The starting design is a 64-residue helical minibinder set against the SUKH-3 immunity protein of a toxin-antitoxin system.

Target: MTDDYSPETRRALDDAGWTPGRQVDITNLRHWLESSGFKVSEAAERFLPEFVGLVFNISGTGITCARTPFEFNPYLAEGEDDRFNEWGEEIGDILTPLGELENGLFFLGITGSGEVCLVETWVASFGAGKEALENLVRGVRPVVIRK

Starting binder: MSEIQKKIMKIFRKFMEKRDKNNEEAEALDDLIIDEYFSQEPDADKLQKLLDEYVEVVEKALAQ

Predicted structure:
């Protein structure tokens, strides 16, 4: 279908201010990311204009884990370029910051292959594209990729 | 997630960063802590007991 999101996820997207075709100018953000030492993949270039600036204030019981708030704001990862770049080398793929999960408890990033990940002292994937949004919104635990 | 559970995870990561990567006992505890945190209803008492064991295992290894 033209909008593949489940009703719950579409509602969360709508509440956060998302609309079909959303494109935010990320020129300043891209320059900041690169000057701050981060690598910006093509996948990040596609994801960020659609989602940057959105805040999801969700909670409650999820599918396999509790639903927790998250937001897309790569500026929140200021100073974390070593962590993201070192993980990128370890997993063999570029890792670009996207924001935070659980009100700053965990960083979020995106791989060059498009996997949206929790990035800390381990890396875990929520999946790619619309699946990642579904899993973040609906409470599906991420799959650990590397420790 | 409660403030206590968030504090537990911050301490966990601090010790995870400083432990020997080849510490098999600590690695097994990593999985248990991560699995409990990413559950429907994380139990703060269980997380705390796992953290106490984790800290003990890591500190014992570092003292050698």
């Amino acid at each position: 279908m033209t909008d593949d999101y489940s009703p719950e996820t579409r509602r969360a997207l709508d509440d956060a201010g998302w609309t079909p075709g959303r494109q935010v100018d990320i020129t300043n953000l891209r320059h900041w990311l690169e000057s701050s030492g981060f690598k910006v993949s093509e996948a990040a270039e596609r994801f960020l204009p659609e989602f940057v600036g959105l805040v999801f204030n969700i909670s409650g019981t999820g599918i396999t884990c509790a639903r927790t708030p998250f937001e897309f704001n790569p500026y929140l990862a200021e100073g974390e370029d070593d962590r993201f770049n070192e993980w990128g080398e370890e997993i063999g793929d570029i890792l670009t910051p996207l924001g935070e999960l659980e009100n700053g408890l965990f960083f979020l990033g995106i791989t060059g292959s498009g996997e949206v990940c929790l990035v800390e002292t381990w890396v875990a994937s929520f999946g790619a594209g619309k699946e990642a949004l579904e899993n973040l919104v609906r409470g599906v635990r991420p799959v650990v990729i590397r420790k | 997630m409660s403030e206590i559970q968030k504090k537990i995870m911050k301490i966990f990561r601090k010790f995870m960063e400083k432990r020997d990567k080849n510490n098999e006992e600590a690695e097994a505890l990593d999985d248990l802590i991560i699995d409990e945190y990413f559950s429907q209803e994380p139990d703060a008492d269980k997380l705390q007991k796992l953290l106490d064991e984790y800290v003990e295992v890591v500190e014992k290894a570092l003292a050698q």

The binder's helix 1 lies across target Leu105, Glu120, Thr121 and Trp122. Helix 2 reaches from target Lys147 to Glu102 and Phe106, and the loop after it meets target residues 62 to 66, Arg141 and Pro142.

All structures and outcomes here are computed predictions, and real binding may differ. Each round makes substitutions in the best binder so far, called the reference.

## Round 1: position 31

Q: Asp31, in helix 2, forms a salt bridge with target Lys147. Is Asp31Ile worth synthesizing if my goal is tighter binding?

A: No, it is predicted to bind far worse. Isoleucine only grazes Lys147, and losing the charge pair probably explains the drop.

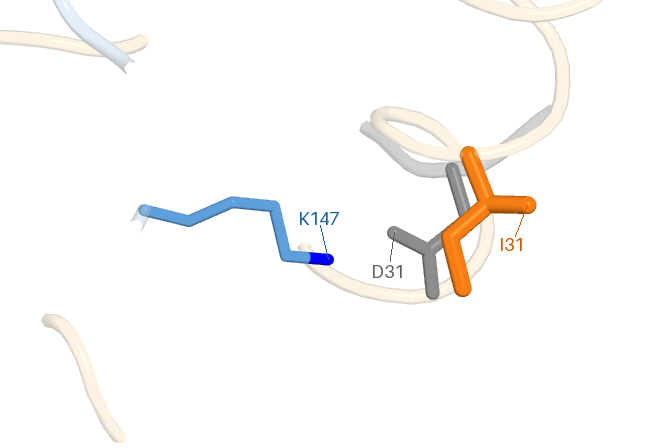
Asp31Ile beside target Lys147, with the old side chain gray, the new one orange and the target blue. Here and below, any dashes link polar atoms that lie close in one sampled model; only those that persist from model to model count as bonds in the text.

## Round 2: positions 9, 10 and 16

Q: In helix 1, Met9 brushes target Leu105, Phe106 and Trp122, Lys10 rests on Leu105, and Met16 on Thr121 and Trp122. What happens to predicted affinity with Met9Leu, Lys10Ser and Met16Tyr?

A: Predicted affinity falls sharply. Leu9 packs more closely, but Ser10 loses the target, Tyr16 keeps only Thr121, and binder Tyr37 loses its hydrogen bond to target Glu102. These losses may outweigh the gain.

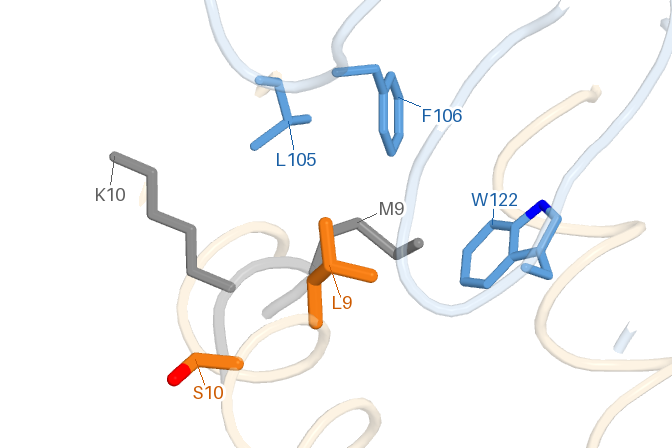
Met9Leu and Lys10Ser with target Leu105, Phe106 and Trp122.

## Round 3: position 27

Q: Glu27, in helix 2, hydrogen-bonds to target Lys147 through its backbone. Does modelled binding survive Glu27Ser intact?

A: Yes, and it is predicted to improve. Serine keeps that bond and adds another through its hydroxyl. A small polar side chain probably fits here better than a long one. This variant becomes the reference.

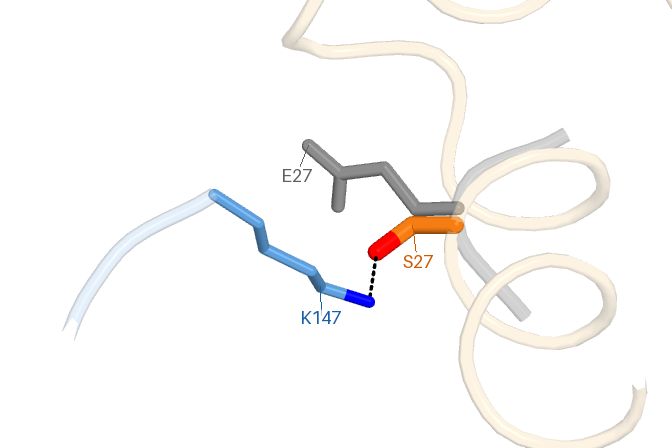
Glu27Ser beside target Lys147.

## Round 4: positions 13, 37 and 38

Q: Arg13 contacts target Leu105, Glu120 and Trp122. Tyr37 meets target Glu102, Leu105 and Phe106, and Phe38 meets Phe106, Leu118, Arg141 and Pro142. How does modelled binding with Arg13Tyr, Tyr37Lys and Phe38Gln compare with the reference?

A: It is predicted to be far weaker, and the binder cannot be placed reliably. Replacing two rings on a hydrophobic patch with polar chains is a plausible cause, though Arg13 changes too.

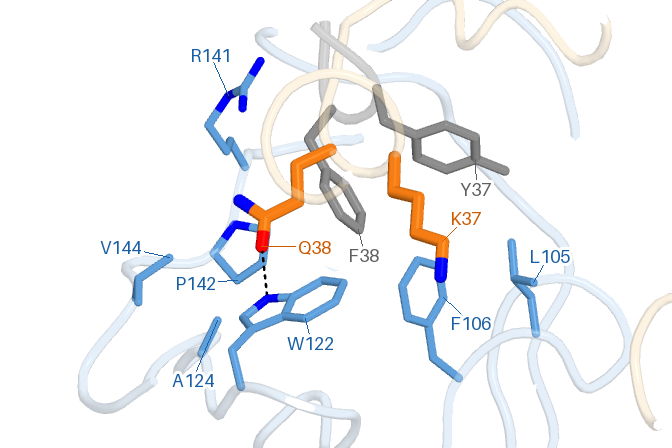
Phe38Gln and Tyr37Lys with target Leu105, Phe106, Trp122, Arg141 and Pro142.

## Round 5: position 12

Q: Phe12, in helix 1, leans on target Trp122. Is Phe12Ile worth making for tighter binding?

A: No, predicted binding is much worse. Ile12 makes no lasting contact, binder Arg13 loses contacts with target Leu105, Glu120 and Trp122, and Phe38 gains new neighbours. The binder seems to shift, perhaps because isoleucine, which branches next to the backbone, suits this helical position poorly.

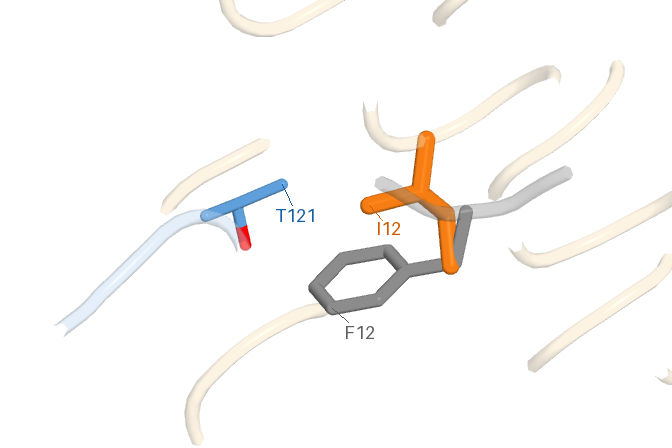
Phe12Ile near target Thr121, with the old binder laid onto the new pose.

## Round 6: positions 1 and 27

Q: Met1 touches target Glu102, and Ser27 hydrogen-bonds to target Lys147. What do Met1His and Ser27Tyr do to predicted affinity?

A: Predicted affinity drops steeply, and no trustworthy pose emerges. Tyrosine may be too bulky beside Lys147, but its effect cannot be separated from the histidine's.

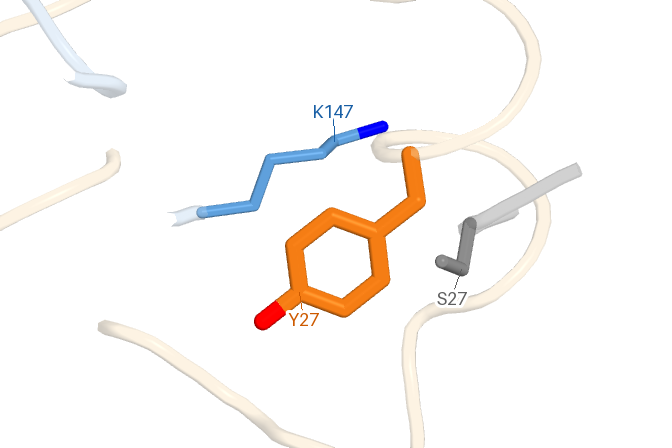
Ser27Tyr beside target Lys147.

## Round 7: positions 27, 37 and 40

Q: Ser27 bonds to target Lys147, Tyr37 to Glu102, and the loop residue Gln40 to the backbone of Gly62 and Ile63. Does modelled binding survive Ser27Gln, Tyr37Lys and Gln40Leu?

A: No, it is predicted to weaken greatly. Lys37 gains a salt bridge with Glu102 but leaves target Leu105. Gln27 loses Lys147, and Leu40 packs against the target loop without bonding to it. The new charge pair apparently cannot repay these losses.

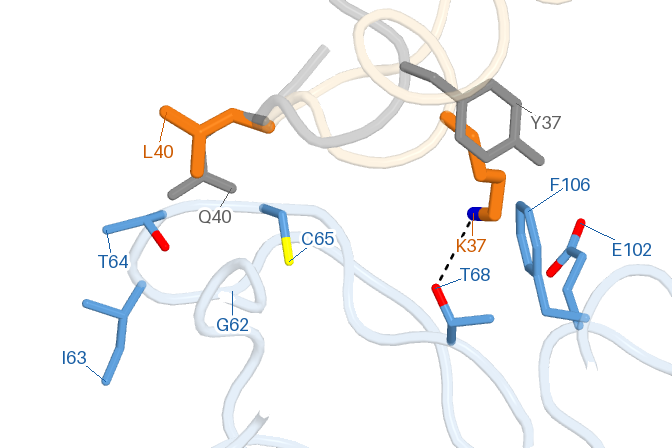
Gln40Leu and Tyr37Lys with target Gly62 to Cys65, Thr68, Glu102 and Phe106.

## Round 8: positions 31 and 38

Q: Asp31 pairs with target Lys147, while Phe38 lies against Phe106, Leu118 and Pro142. How is the Asp31Lys, Phe38Leu variant expected to bind compared with the reference?

A: Far more weakly, by prediction. Lys31 brings a like charge and hardly reaches Lys147. The smaller Leu38 touches target Arg141 and Pro142 but leaves Phe106 and Leu118. Both changes plausibly cost something.

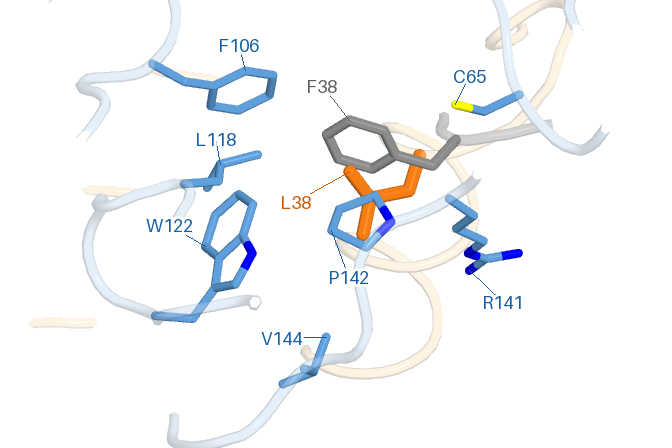
Phe38Leu with target Phe106, Leu118, Trp122, Arg141 and Pro142.

## Round 9: positions 9 and 39

Q: Met9 skims target Leu105 and Trp122, and Ser39, in the loop, shares a backbone hydrogen bond with target Ala66. Is a variant with Met9Ile and Ser39Thr worth synthesizing?

A: Yes, it is predicted to bind better. Ile9 packs against target Phe106, Thr39 keeps the backbone bond, and binder Asp30 gains contact with target Lys147. Snugger hydrophobic packing may help, though neither substitution is tested alone. Both join the reference.

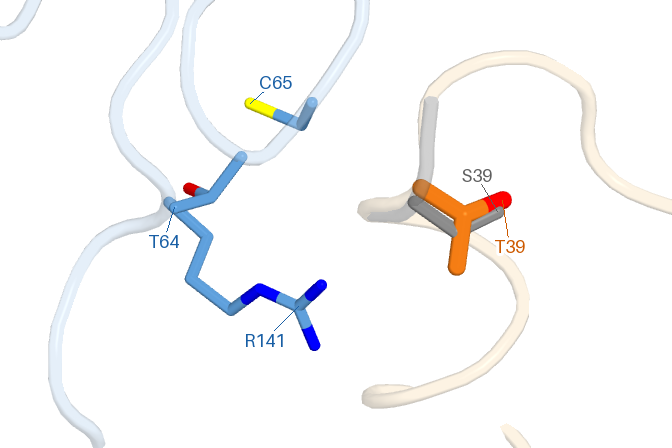
Ser39Thr with target Thr64, Cys65 and Arg141.

## Round 10: positions 39 and 40

Q: Thr39 and Gln40 bond to the target backbone at Ala66, Gly62 and Ile63. What happens to predicted affinity with Thr39Trp and Gln40Leu?

A: It falls a long way in the prediction. Trp39 lies against target Arg141 and Leu40 against Thr64 and Cys65, but the hydrogen bonds disappear. Hydrophobic bulk seems a poor replacement for them.

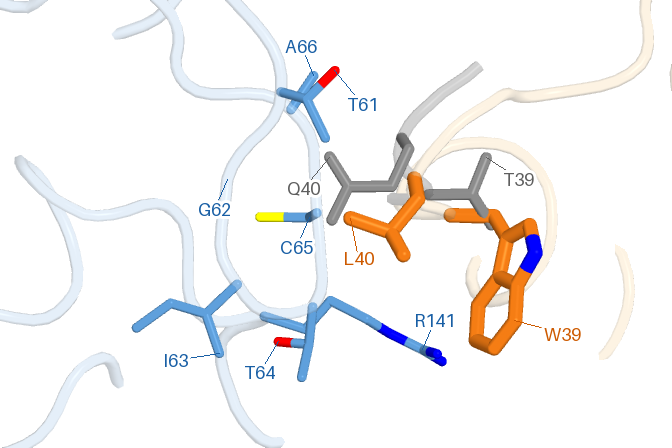
Gln40Leu and Thr39Trp with target Thr61 to Ala66 and Arg141.

## Round 11: positions 17, 35 and 39

Q: Glu17 touches target Thr121, Asp35 just reaches Arg141, and Thr39 bonds to Ala66. Does modelled binding survive Glu17Trp, Asp35Glu and Thr39Leu?

A: No, predicted binding weakens severely. Trp17 spreads onto target Asp82, Arg83 and Glu86, Glu35 pairs with Arg141, and Leu39 keeps the backbone bond. However, binder Ile9 leaves target Phe106 and Phe12 leaves Trp122. The large ring may pull helix 1 out of place.

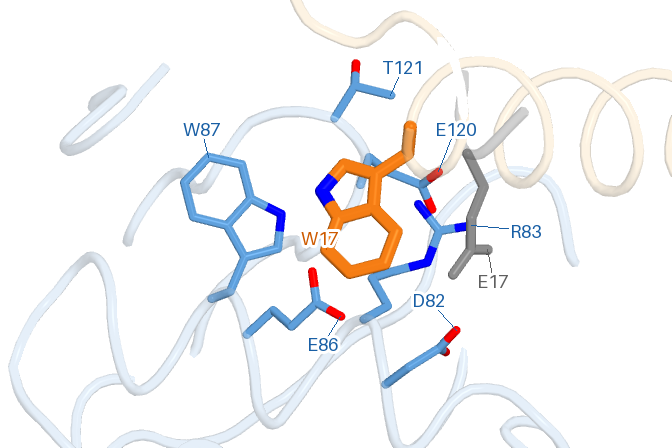
Glu17Trp with target Asp82, Arg83, Glu86 and Thr121, the old binder laid onto the new pose.

## Round 12: positions 13, 39 and 40

Q: Arg13 forms a salt bridge with target Glu120, and Thr39 and Gln40 bond to the target loop's backbone. How does modelled binding with Arg13Tyr, Thr39Asp and Gln40Trp compare with the reference?

A: It is predicted to be much weaker. Tyr13 keeps the packing but loses the salt bridge, Asp39 pairs with target Arg141, and Trp40 rests on Thr61, Ile63 and Thr64. The hydrogen bonds to the loop vanish again, a likely contributor.

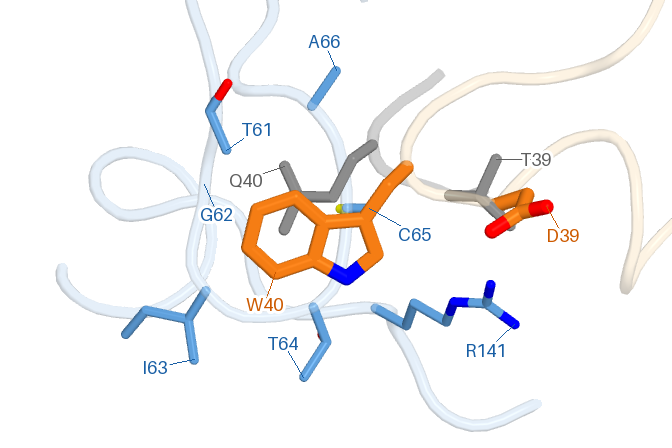
Gln40Trp and Thr39Asp with target Thr61 to Ala66 and Arg141.

## Round 13: positions 2, 30 and 55

Q: Asp30 pairs with target Lys147, while Ser2 and Val55, the latter in helix 3, make no regular target contact. Is a variant with Ser2Lys, Asp30Glu and Val55Ile worth making?

A: Yes, tighter binding is predicted. Lys2 forms a salt bridge with target Glu102 as Met1 leaves it, Glu30 keeps the Lys147 pairing, and Ile55 stays off the target. A close approach between the positive charges of binder Arg19 and Lys147 also goes. Better charge matching may explain the gain, and all three substitutions enter the reference.

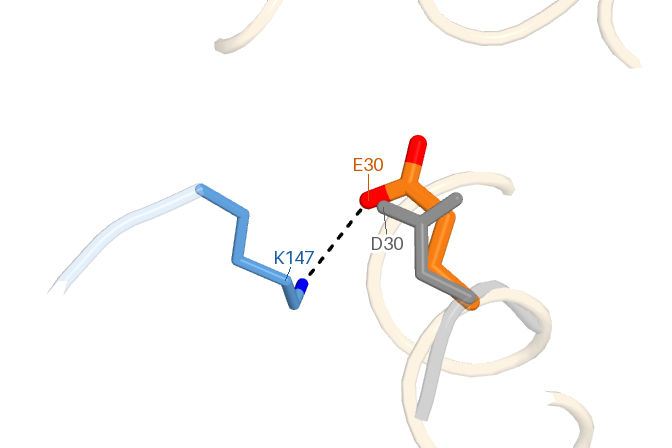
Asp30Glu beside target Lys147.

## Round 14: position 19

Q: Arg19, in the loop after helix 1, hydrogen-bonds to the backbone of target Lys147. What does Arg19Leu do to predicted affinity?

A: Predicted affinity falls markedly. Leucine cannot make that bond and loses the target, while binder Lys2 and Lys6 slip off target Glu102. Arg19 probably helps hold helix 1 in position.

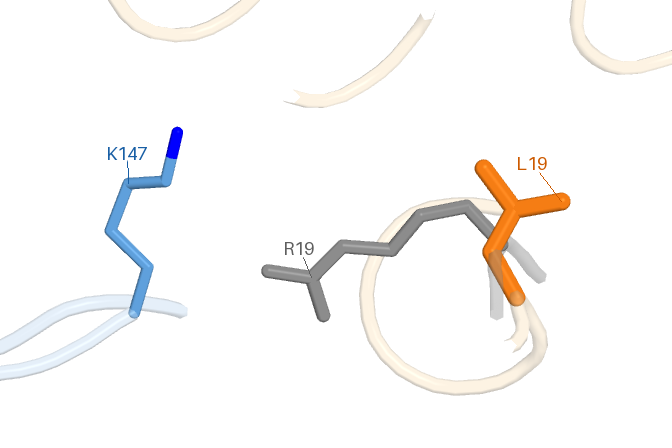
Arg19Leu beside target Lys147.

## Round 15: positions 12 and 13

Q: Phe12 now only brushes target Trp122. Arg13 touches Trp122, bonds to the Leu105 backbone and pairs with Glu120. Does modelled binding survive Phe12Leu and Arg13Val?

A: Yes, it is predicted to stay about the same. Leu12 has no stable contact, Val13 touches only Glu120, and binder Ile9 gains Leu105. The contacts do not explain this tolerance, but it suggests that neither the ring nor the arginine is indispensable. The reference stays as it is.

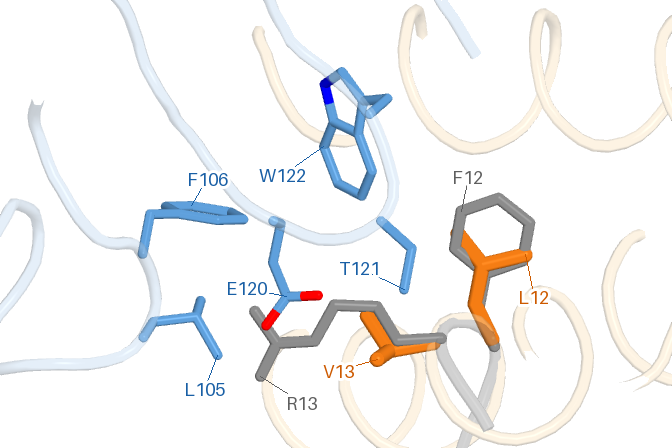
Arg13Val and Phe12Leu with target Leu105, Phe106 and Glu120 to Trp122.

## Round 16: positions 13, 16 and 30

Q: Arg13 pairs with target Glu120, Met16 covers Thr121 and Trp122, and Glu30 pairs with Lys147. How is the Arg13Asn, Met16Ala, Glu30Ala variant expected to bind compared with the reference?

A: Much more weakly, by prediction. Asn13 hydrogen-bonds to Thr121 and Trp122, but Ala16 scarcely reaches Thr121, Ala30 loses Lys147, and binder Ser27 loses its backbone bond. Since Arg13 was replaceable in round 15, the alanines are the likelier causes.

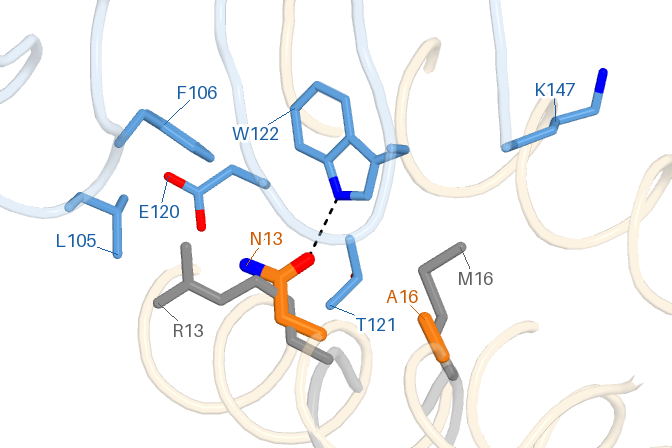
Arg13Asn and Met16Ala with target Leu105, Glu120 to Trp122 and Lys147.

## Round 17: position 27

Q: Ser27 bonds to target Lys147 through both backbone and side chain. Is Ser27Thr worth synthesizing for tighter binding?

A: Probably not, as predicted binding looks unchanged. Threonine keeps only the backbone bond, so small size may matter more here than the second bond. Serine stays.

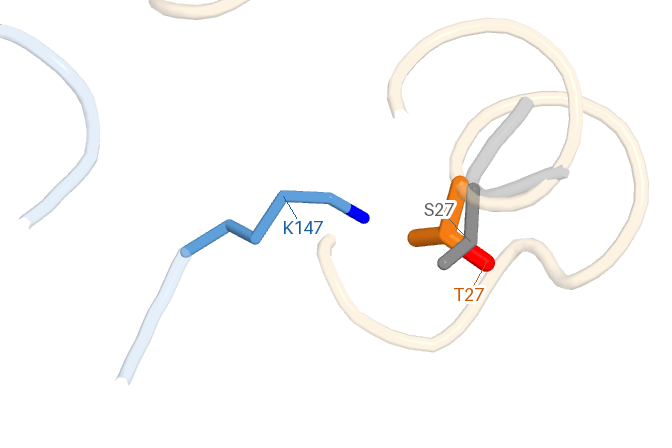
Ser27Thr beside target Lys147.

## What the predictions favor

The best design is the reference from round 13. It carries Ser2Lys, Met9Ile, Glu27Ser, Asp30Glu, Ser39Thr and Val55Ile, has a confidently modelled interface, and is predicted to bind far better than the start.

Final binder: MKEIQKKIIKIFRKFMEKRDKNNEEASALEDLIIDEYFTQEPDADKLQKLLDEYIEVVEKALAQ

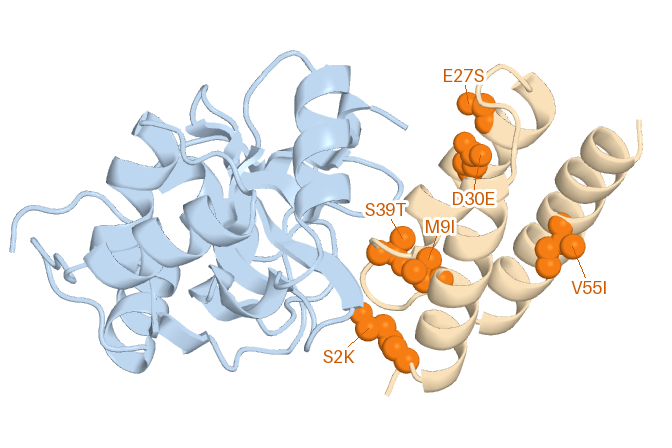
The whole final complex, with the target pale blue, the binder pale orange and side chains that differ from the start as orange spheres.

Around target Lys147, the predictions favor Asp31, an acid at binder position 30, serine or threonine at 27, and Arg19 to bond with the backbone. These preferences have the most support from single substitutions.

Across target Leu105, Phe106, Leu118 and Trp122, they favor hydrophobic cover from binder Ile9, Met16, Ile34, Tyr37 and Phe38, with Lys2 pairing with target Glu102 nearby. At the target loop from Gly62 to Ala66, they favor a small residue at 39 and glutamine at 40, which preserve hydrogen bonds to its backbone. This evidence comes from combined substitutions and is less certain. Positions 12 and 13 accept leucine and valine together.

The predictions argue against isoleucine at 12, leucine at 19 and losing the acid at 31. More tentatively, they discourage large side chains at 17, 27 and 39, replacing the rings at 37 and 38, and trading the loop's hydrogen bonds for hydrophobic bulk.